Interviewer: The target is a thiol-disulfide isomerase or thioredoxin from Ferrimonas, possibly one domain of it: MKLRPLLLSLTLAACSLPIHSLASNLPKVYPTGDPIEKPMIMTKFVEFSNARKPPELIFDDRQGKPVSMNQYQGKVTLINIWASWCGPCIKELPAMRQLEQDYAHKNLKVVPVSIDELSPDEVYNVLANYQLDDIDSLFDKEHSMNGVMPVNVVPATYVLDSNGNLVGFVRGYLDWEDKDVAPYLDQLIDKYTHLNPITP

The starting nanobody, numbered sequentially along the chain, is: QVQLVESGGGLVQAGGSLRLSCAASGYTSSIQAMGWYRQAPGKERELVAGIIILVGITYYADSVKGRFTISRDNAKNTVYLQMNSLKPEDTAVYYCAAISLVGSITKYWGQGTQVTVSS

Folding the sequences together gives this model.
Amino acid sequence: MKLRPLLLSLTLAACSLPIHSLASNLPKVYPTGDPIEKPMIMTKFVEFSNARKPPELIFDDRQGKPVSMNQYQGKVTLINIWASWCGPCIKELPAMRQLEQDYAHKNLKVVPVSIDELSPDEVYNVLANYQLDDIDSLFDKEHSMNGVMPVNVVPATYVLDSNGNLVGFVRGYLDWEDKDVAPYLDQLIDKYTHLNPITP
Amino acid sequence: QVQLVESGGGLVQAGGSLRLSCAASGYTSSIQAMGWYRQAPGKERELVAGIIILVGITYYADSVKGRFTISRDNAKNTVYLQMNSLKPEDTAVYYCAAISLVGSITKYWGQGTQVTVSS
Repeated sequence: MKLRPLLLSLTLAACSLPIHSLASNLPKVYPTGDPIEKPMIMTKFVEFSNARKPPELIFDDRQGKPVSMNQYQGKVTLINIWASWCGPCIKELPAMRQLEQDYAHKNLKVVPVSIDELSPDEVYNVLANYQLDDIDSLFDKEHSMNGVMPVNVVPATYVLDSNGNLVGFVRGYLDWEDKDVAPYLDQLIDKYTHLNPITP
Repeated sequence: QVQLVESGGGLVQAGGSLRLSCAASGYTSSIQAMGWYRQAPGKERELVAGIIILVGITYYADSVKGRFTISRDNAKNTVYLQMNSLKPEDTAVYYCAAISLVGSITKYWGQGTQVTVSS
């Protein structure tokens, strides 16, 4: 009477393997505080608890000239990763064009970036078939985005704060014209537009 | 989940023609694009021609424009590469490739078929 079996319970089951953020290896910059309350349409959006510093992101323009994402500092940046062969990506692009127009005089920049192996001229020929060839897309020929996270899902959208730090992303299609998107984007802009000076 | 089988390679004299075929099988409804790559000895594999399945839009590398034509048999998940006016510089192993999208991107490769163009 009275001996407790000392059995160590293995409380770590296979279900304790968390789904990690693809950017979890990037250096932390600052804690982001209380997350912005997500509307139902934004359920797939991931807001980071810490802003993360990516490597310098450099994409090619249509003429093959390098364009650094550093030039958009001062604004919250949406990097929209797409491909010409990707049906859901093409479906997103009209809304991305509309967001860039609606936010032209605000602290938001929308940057479509193609992962196509096709030349820029050939990609624009595909866009012309959709009447989307007025979109100013960049091209990730050198796979610069792999320094942030592997590009293995399209479409995907990555959010940079006004200093170029990664603060969130969504993977997969999103209806960016949904009535609840603009209020959420406005809160992202308000939270992630920092007044820190752009140093030389 | 997707298998690609090439055929139609061989030896041909300069100025001649060959037609390559690539039959896709397995989970073919996931295929978004198909195309042809080539790799010459000591060189990197390069994209030669492609077709976007949904819209039928084709593209070609500059080195083959006007000489090569990619086409698709809608019913059979088969793409063809008609190669005309062949040059010794076209000598390579030709690989069929397919891009599949099932949540994530997967690229599938065929085994390759040798094309040799003699001068």

Designer: Every structure and outcome here is computed, and none is measured in an experiment.

Interviewer: What does V55→S + I57→T + I105→D do to the nanobody?

Designer: It is far less likely to bind, by the model, and has no reliable pose. In the starting design, CDR2's V55 and I57 cover the target's helical residues V126, N129 and Y130. CDR3's I105 lies against target W85, N152 and V154, with a backbone hydrogen bond to N152. Polar replacements probably suit these largely greasy patches poorly, though no single mutation can be blamed.

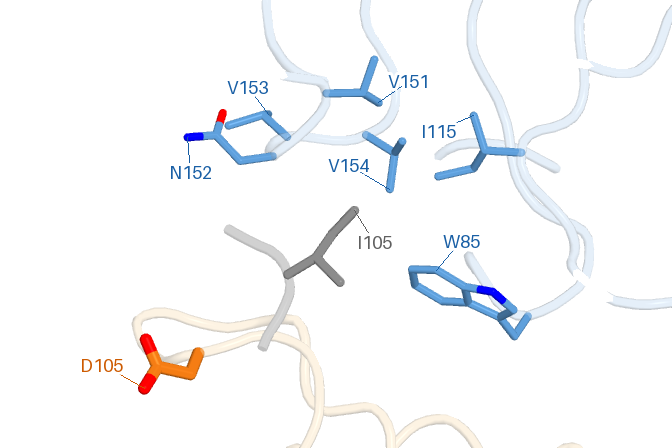
I105→D is laid onto the earlier pose near target W85, N152 and V154, with the old side chain gray, the new one orange and the target blue. In every panel, a dashed line is a polar contact in that particular model; the discussion ignores those that don't recur across predictions.

Interviewer: And Q32→G + K107→R?

Designer: Predicted affinity decreases. Q32 in CDR1 rests against the target's W85, which glycine hardly reaches. Arginine at CDR3 position 107 keeps lysine's salt bridge to target E117. The binder's L101 gains target C86, while its I52 loses V126.

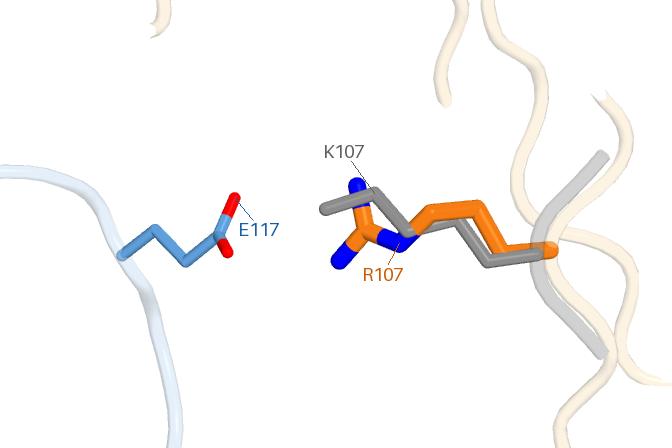
K107→R is shown beside target E117.

Interviewer: What about Q32→G alone?

Designer: That too is expected to hurt. The binder's I105 picks up target V153, but this apparently cannot make up for uncovering part of W85's broad ring. The starting design stays.

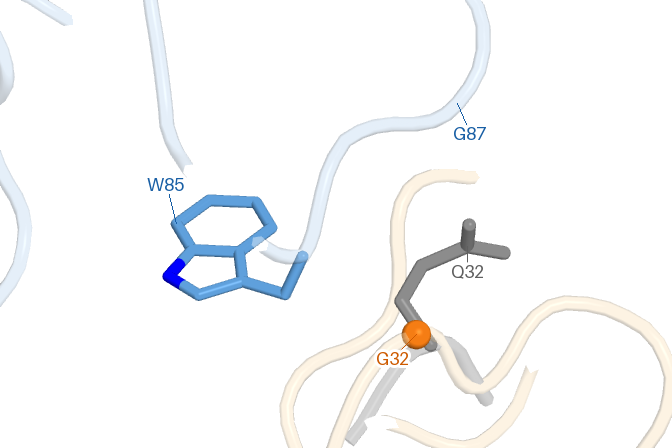
Q32→G is shown with target W85 and G87.

Interviewer: How does A33→K fare?

Designer: Predicted affinity is about the same. Like alanine, this CDR1 lysine touches target W85, and it adds a salt bridge to E117. Exposed charge pairs often gain little because they give up water to form. It is not kept.

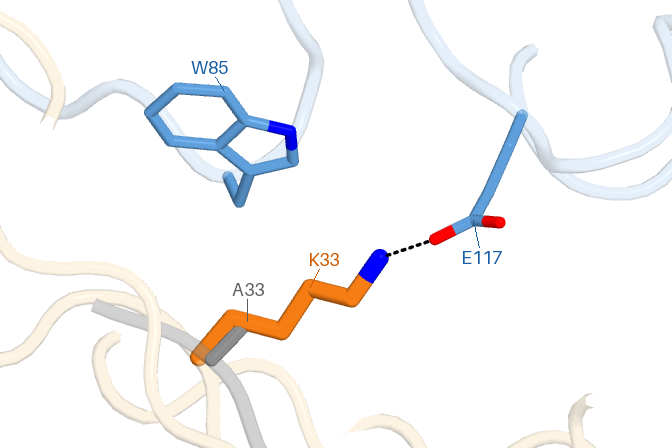
A33→K is shown with target W85 and E117.

Interviewer: What happens with Q32→G + I57→Y?

Designer: The modelled interface improves, making this the best design so far. Glycine still scarcely meets W85 and is unfavorable alone, so the credit points to tyrosine. Isoleucine touches target V126 and N129; tyrosine lies against N125 and V126 and hydrogen-bonds to N125, suiting a partly polar helix face. The binder's V55 also gains N129, L101 gains C86 and I105 gains V153.

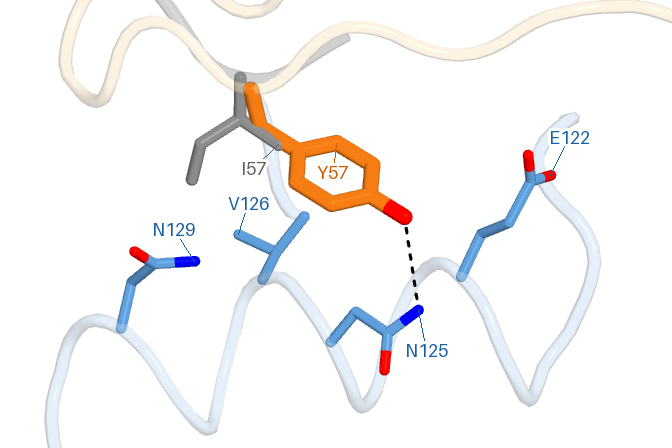
I57→Y is shown with target E122, N125, V126 and N129.

Interviewer: With those two carried forward, what does I52→T do?

Designer: The mutant is much less likely to bind, by the model, which cannot place it with confidence. I52 in CDR2 spans the target's S84, W85 and V126, linking a loop to the helix. Threonine is also branched, but shorter and polar, so I infer that this spot needs hydrocarbon bulk.

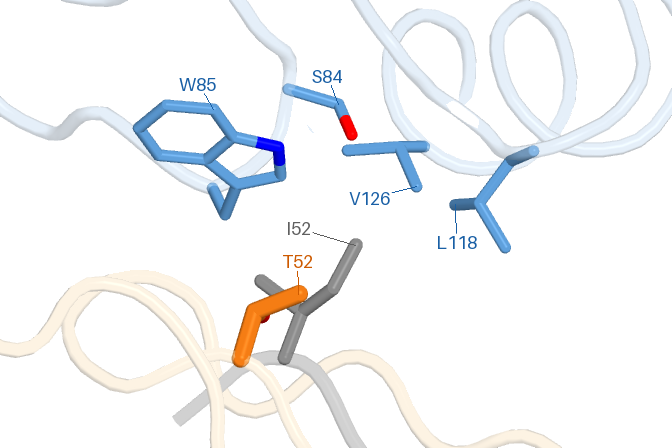
I52→T is shown with target S84, W85, L118 and V126.

Interviewer: And Y57→F + K107→R?

Designer: Predicted affinity decreases sharply. Phenylalanine still lies against target N125 and V126 but has no hydroxyl to bond with N125. Arginine preserves the E117 salt bridge. The missing hydroxyl is the natural suspect, although the pair does not isolate it.

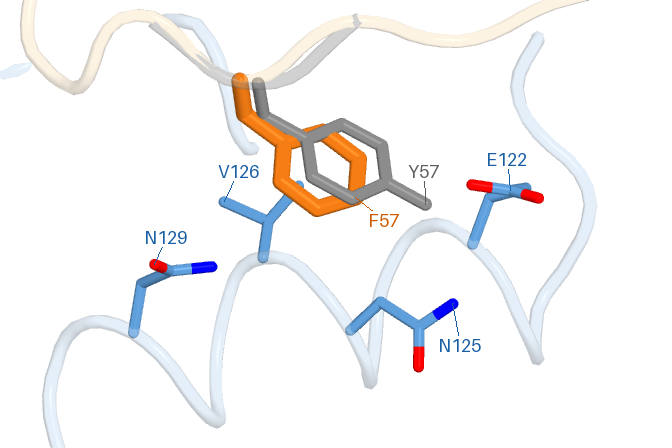
Y57→F is shown with target E122, N125, V126 and N129.

Interviewer: What does A33→K do now that Y57 is present?

Designer: It makes no real difference to the prediction. Lysine touches target W85, this time without bridging to E117, and the pose shifts. The binder's L54 gains Y130, but I52 loses S84 and K107 loses its salt bridge. Those changes may cancel, and the mutation is left out.

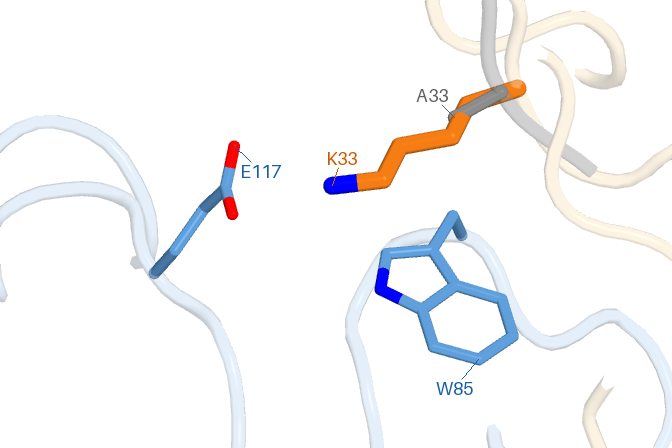
A33→K is shown beside target W85 and E117.

Interviewer: How about A33→K + G56→D + K107→R?

Designer: This mutant is more likely to bind, by the model, and becomes the best design so far. K33 touches target W85, R107 bridges to E117, and L54 reaches Y130. CDR2 position 56 has no lasting target contact as glycine or aspartate. Arginine may hold the bridge that lysine loses beside K33, but the credit belongs to the set. Y57 even loses its N125 hydrogen bond, so that particular bond looks dispensable.

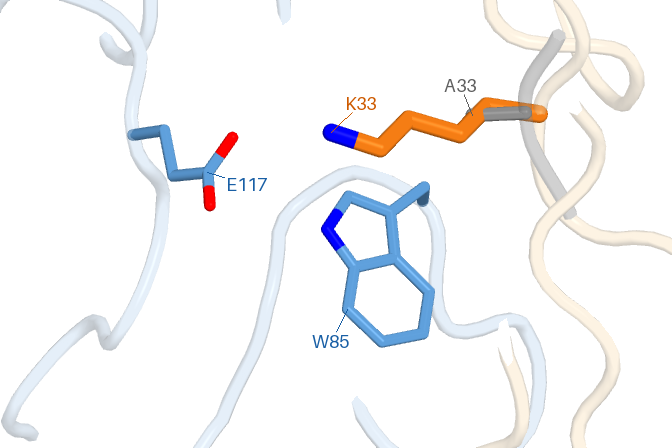
A33→K is shown with target W85 and E117 in the triple mutant.

Interviewer: From there, what comes of K33→L + Y59→V + L101→F?

Designer: The modelled interface deteriorates badly. Leucine keeps target W85, and valine at CDR2 position 59 keeps L118 and adds E122. In CDR3, L101 touches W85 and C86, whereas phenylalanine keeps only W85. The binder's V55 also loses N129, and S104 loses N152. A rigid ring may fit poorly at 101, but any of the three could contribute.

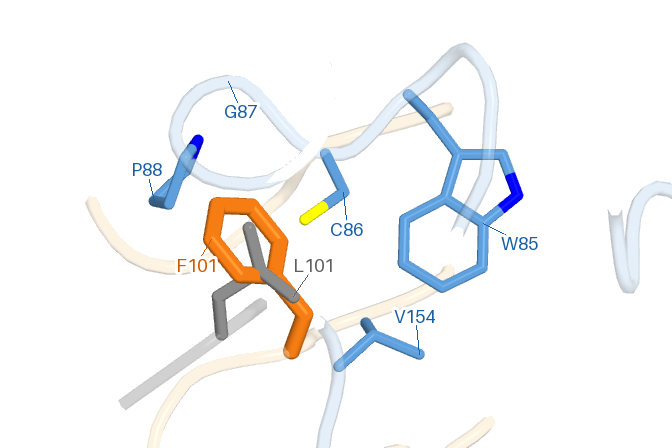
L101→F is shown with target W85, C86, G87, P88 and V154.

Interviewer: What about Y57→V?

Designer: It is expected to hurt a great deal. Tyrosine covers target N125 and V126, while valine reaches only V126. Elsewhere the binder's I52 loses V126, L54 loses Y130 and S104 loses N152. The large side chain seems to help seat the whole nanobody, even without its N125 bond.

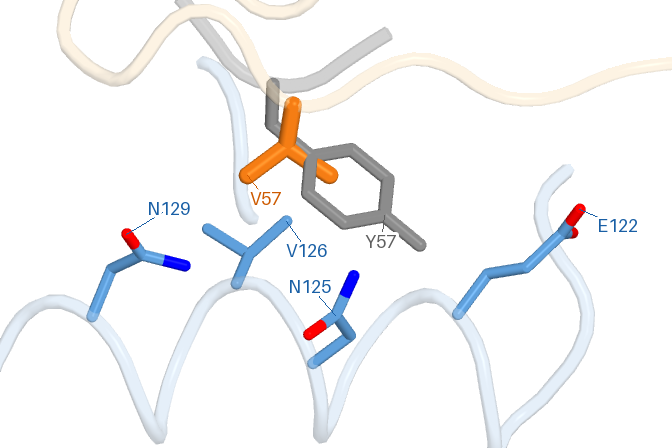
Y57→V is shown with target E122, N125, V126 and N129.

Interviewer: And S100→A?

Designer: Predicted affinity increases, giving a new best design so far. Neither residue at this CDR3 position holds a steady contact with the target, but neighboring L101 now reaches target P88. Alanine may favor a loop shape that presents the leucine better. In this model, Y57 also hydrogen-bonds to target E122.

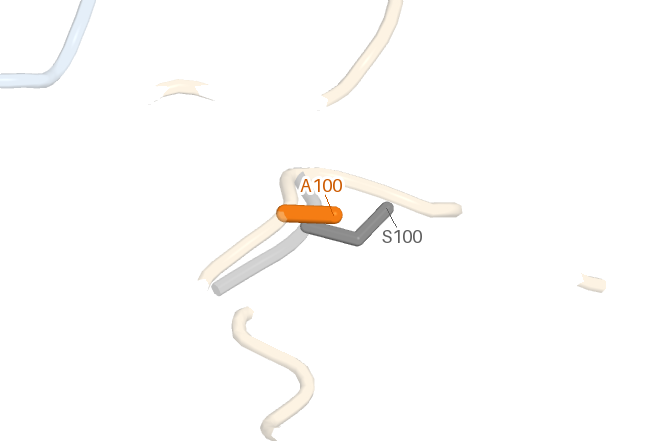
S100→A is shown with no target residue close enough to draw.

Interviewer: With A100 in place, what does I99→F + L101→F do?

Designer: Binding becomes far less likely, by the model. CDR3 position 99 touches target W85 either way. At 101, phenylalanine keeps P88 and gains V154 but gives up W85 and C86, and the binder's I52 loses S84. The two rings may crowd the tryptophan's surroundings, though their effects are not separated.

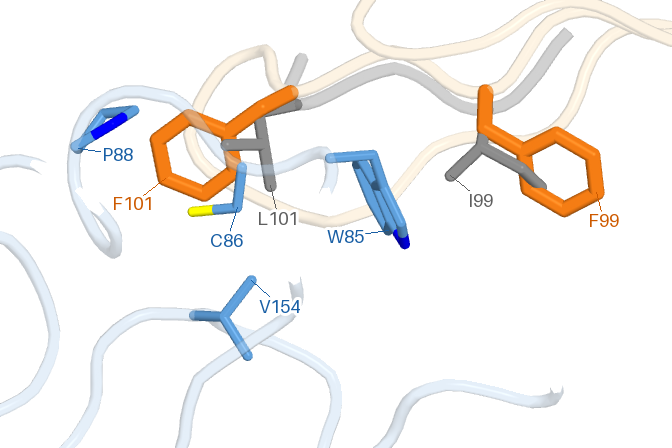
I99→F + L101→F is shown with target W85, C86, P88 and V154.

Interviewer: How does V55→T + Y57→K turn out?

Designer: Predicted affinity falls steeply, and no dependable pose emerges. V55 normally sits against target N129 and Y130, and Y57 against N125 and V126 while bonding to E122. Lysine could in principle pair with that glutamate, but losing the ring and making position 55 polar probably weakens the packing along the helix.

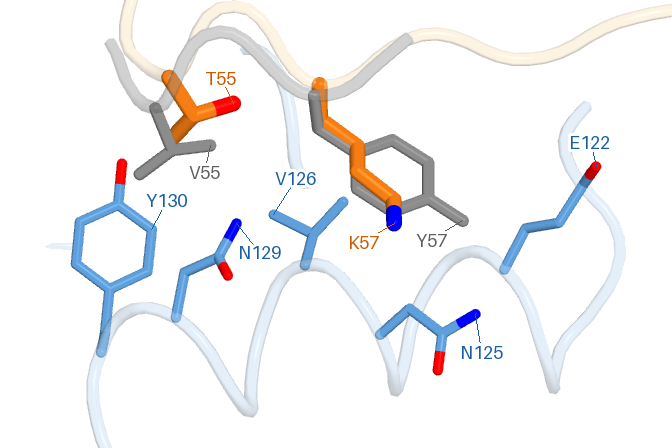
V55→T + Y57→K is shown with target E122, N125, V126, N129 and Y130.

Interviewer: What about L54→R + I105→L?

Designer: The modelled interface deteriorates severely. CDR2 position 54 leaves target Y130 for G87. Leucine at 105 keeps W85, V154 and the backbone bond to N152, but loses V153. The binder's I52 loses S84, and L101 trades P88 for V154. K33 gains a salt bridge to E117 and Y57 a hydrogen bond to N125, which suggests that extra polar links do not offset disturbed packing.

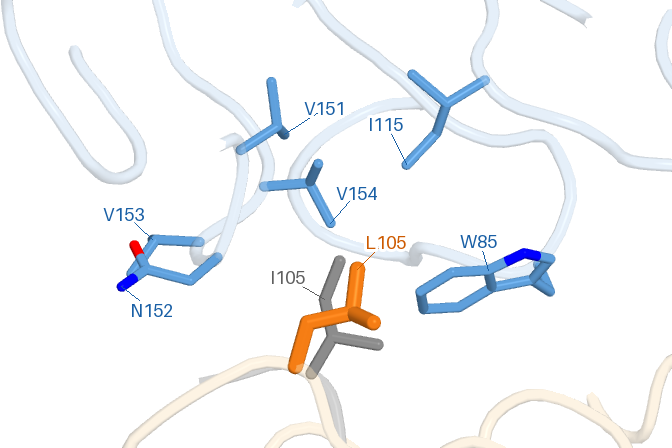
I105→L is shown with target W85, N152, V153 and V154.

Interviewer: And Y57→V + L101→S?

Designer: The pair is expected to hurt heavily. Valine keeps only target V126, losing N125 and the bond to E122. Serine has no stable contact where leucine touches W85, C86 and P88, and the binder's I52 loses S84. Y57→V is already very costly alone, so serine's share is uncertain.

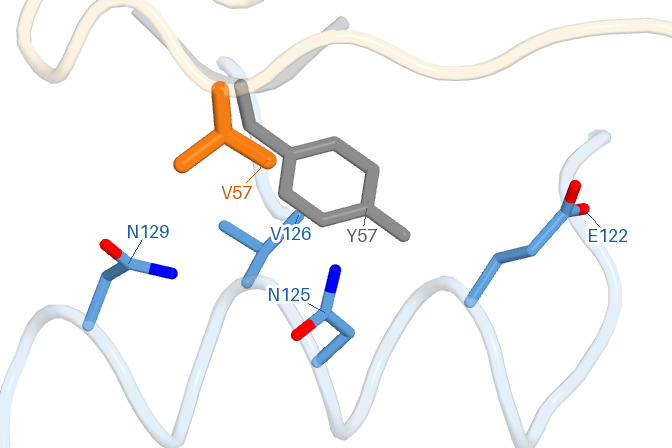
Y57→V is shown with target E122, N125, V126 and N129 in the double mutant.

Interviewer: Which design is best overall?

Designer: The one carrying Q32→G + A33→K + G56→D + I57→Y + S100→A + K107→R. It is far more likely to bind than the start, by the model, and its predicted interface is confident: QVQLVESGGGLVQAGGSLRLSCAASGYTSSIGKMGWYRQAPGKERELVAGIIILVDYTYYADSVKGRFTISRDNAKNTVYLQMNSLKPEDTAVYYCAAIALVGSITRYWGQGTQVTVSS

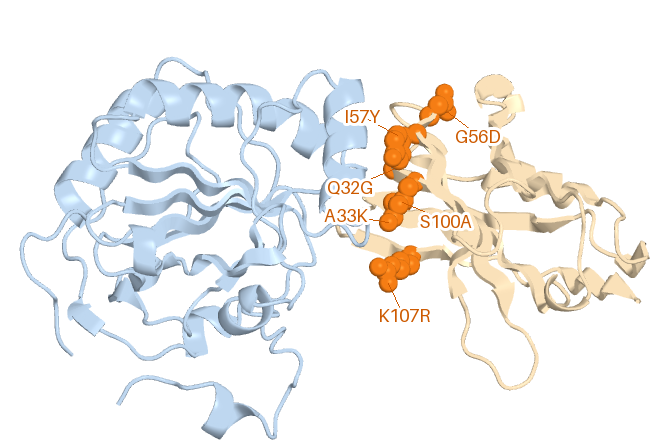
The whole final complex is shown with the target pale blue, the binder pale orange and the side chains that differ from the start as orange spheres.

Interviewer: What does this target want from a binder?

Designer: The predictions favor a mostly aliphatic collar around the target's W85, made by the binder's I52, I99, L101 and I105, with K33 alongside. L101 extends to target C86 and P88, apparently helped by alanine at 100, and I105 adds a backbone bond to N152. Along the target's helix, they favor hydrophobic L54 and V55 against Y130, and tyrosine at 57, with a ring for N125 and V126 and a hydroxyl for nearby polar groups. The binder's Y59 covers target L118, and a positive residue at 107 pairs with E117.

The clearest things to avoid are threonine at 52, valine at 57 and glycine at 32 on its own. Mutants with phenylalanine at 57, 99 or 101, or polar residues at 54, 55, 101 or 105, also fare poorly in the predictions, though always alongside other mutations. An added salt bridge alone brings no predicted gain.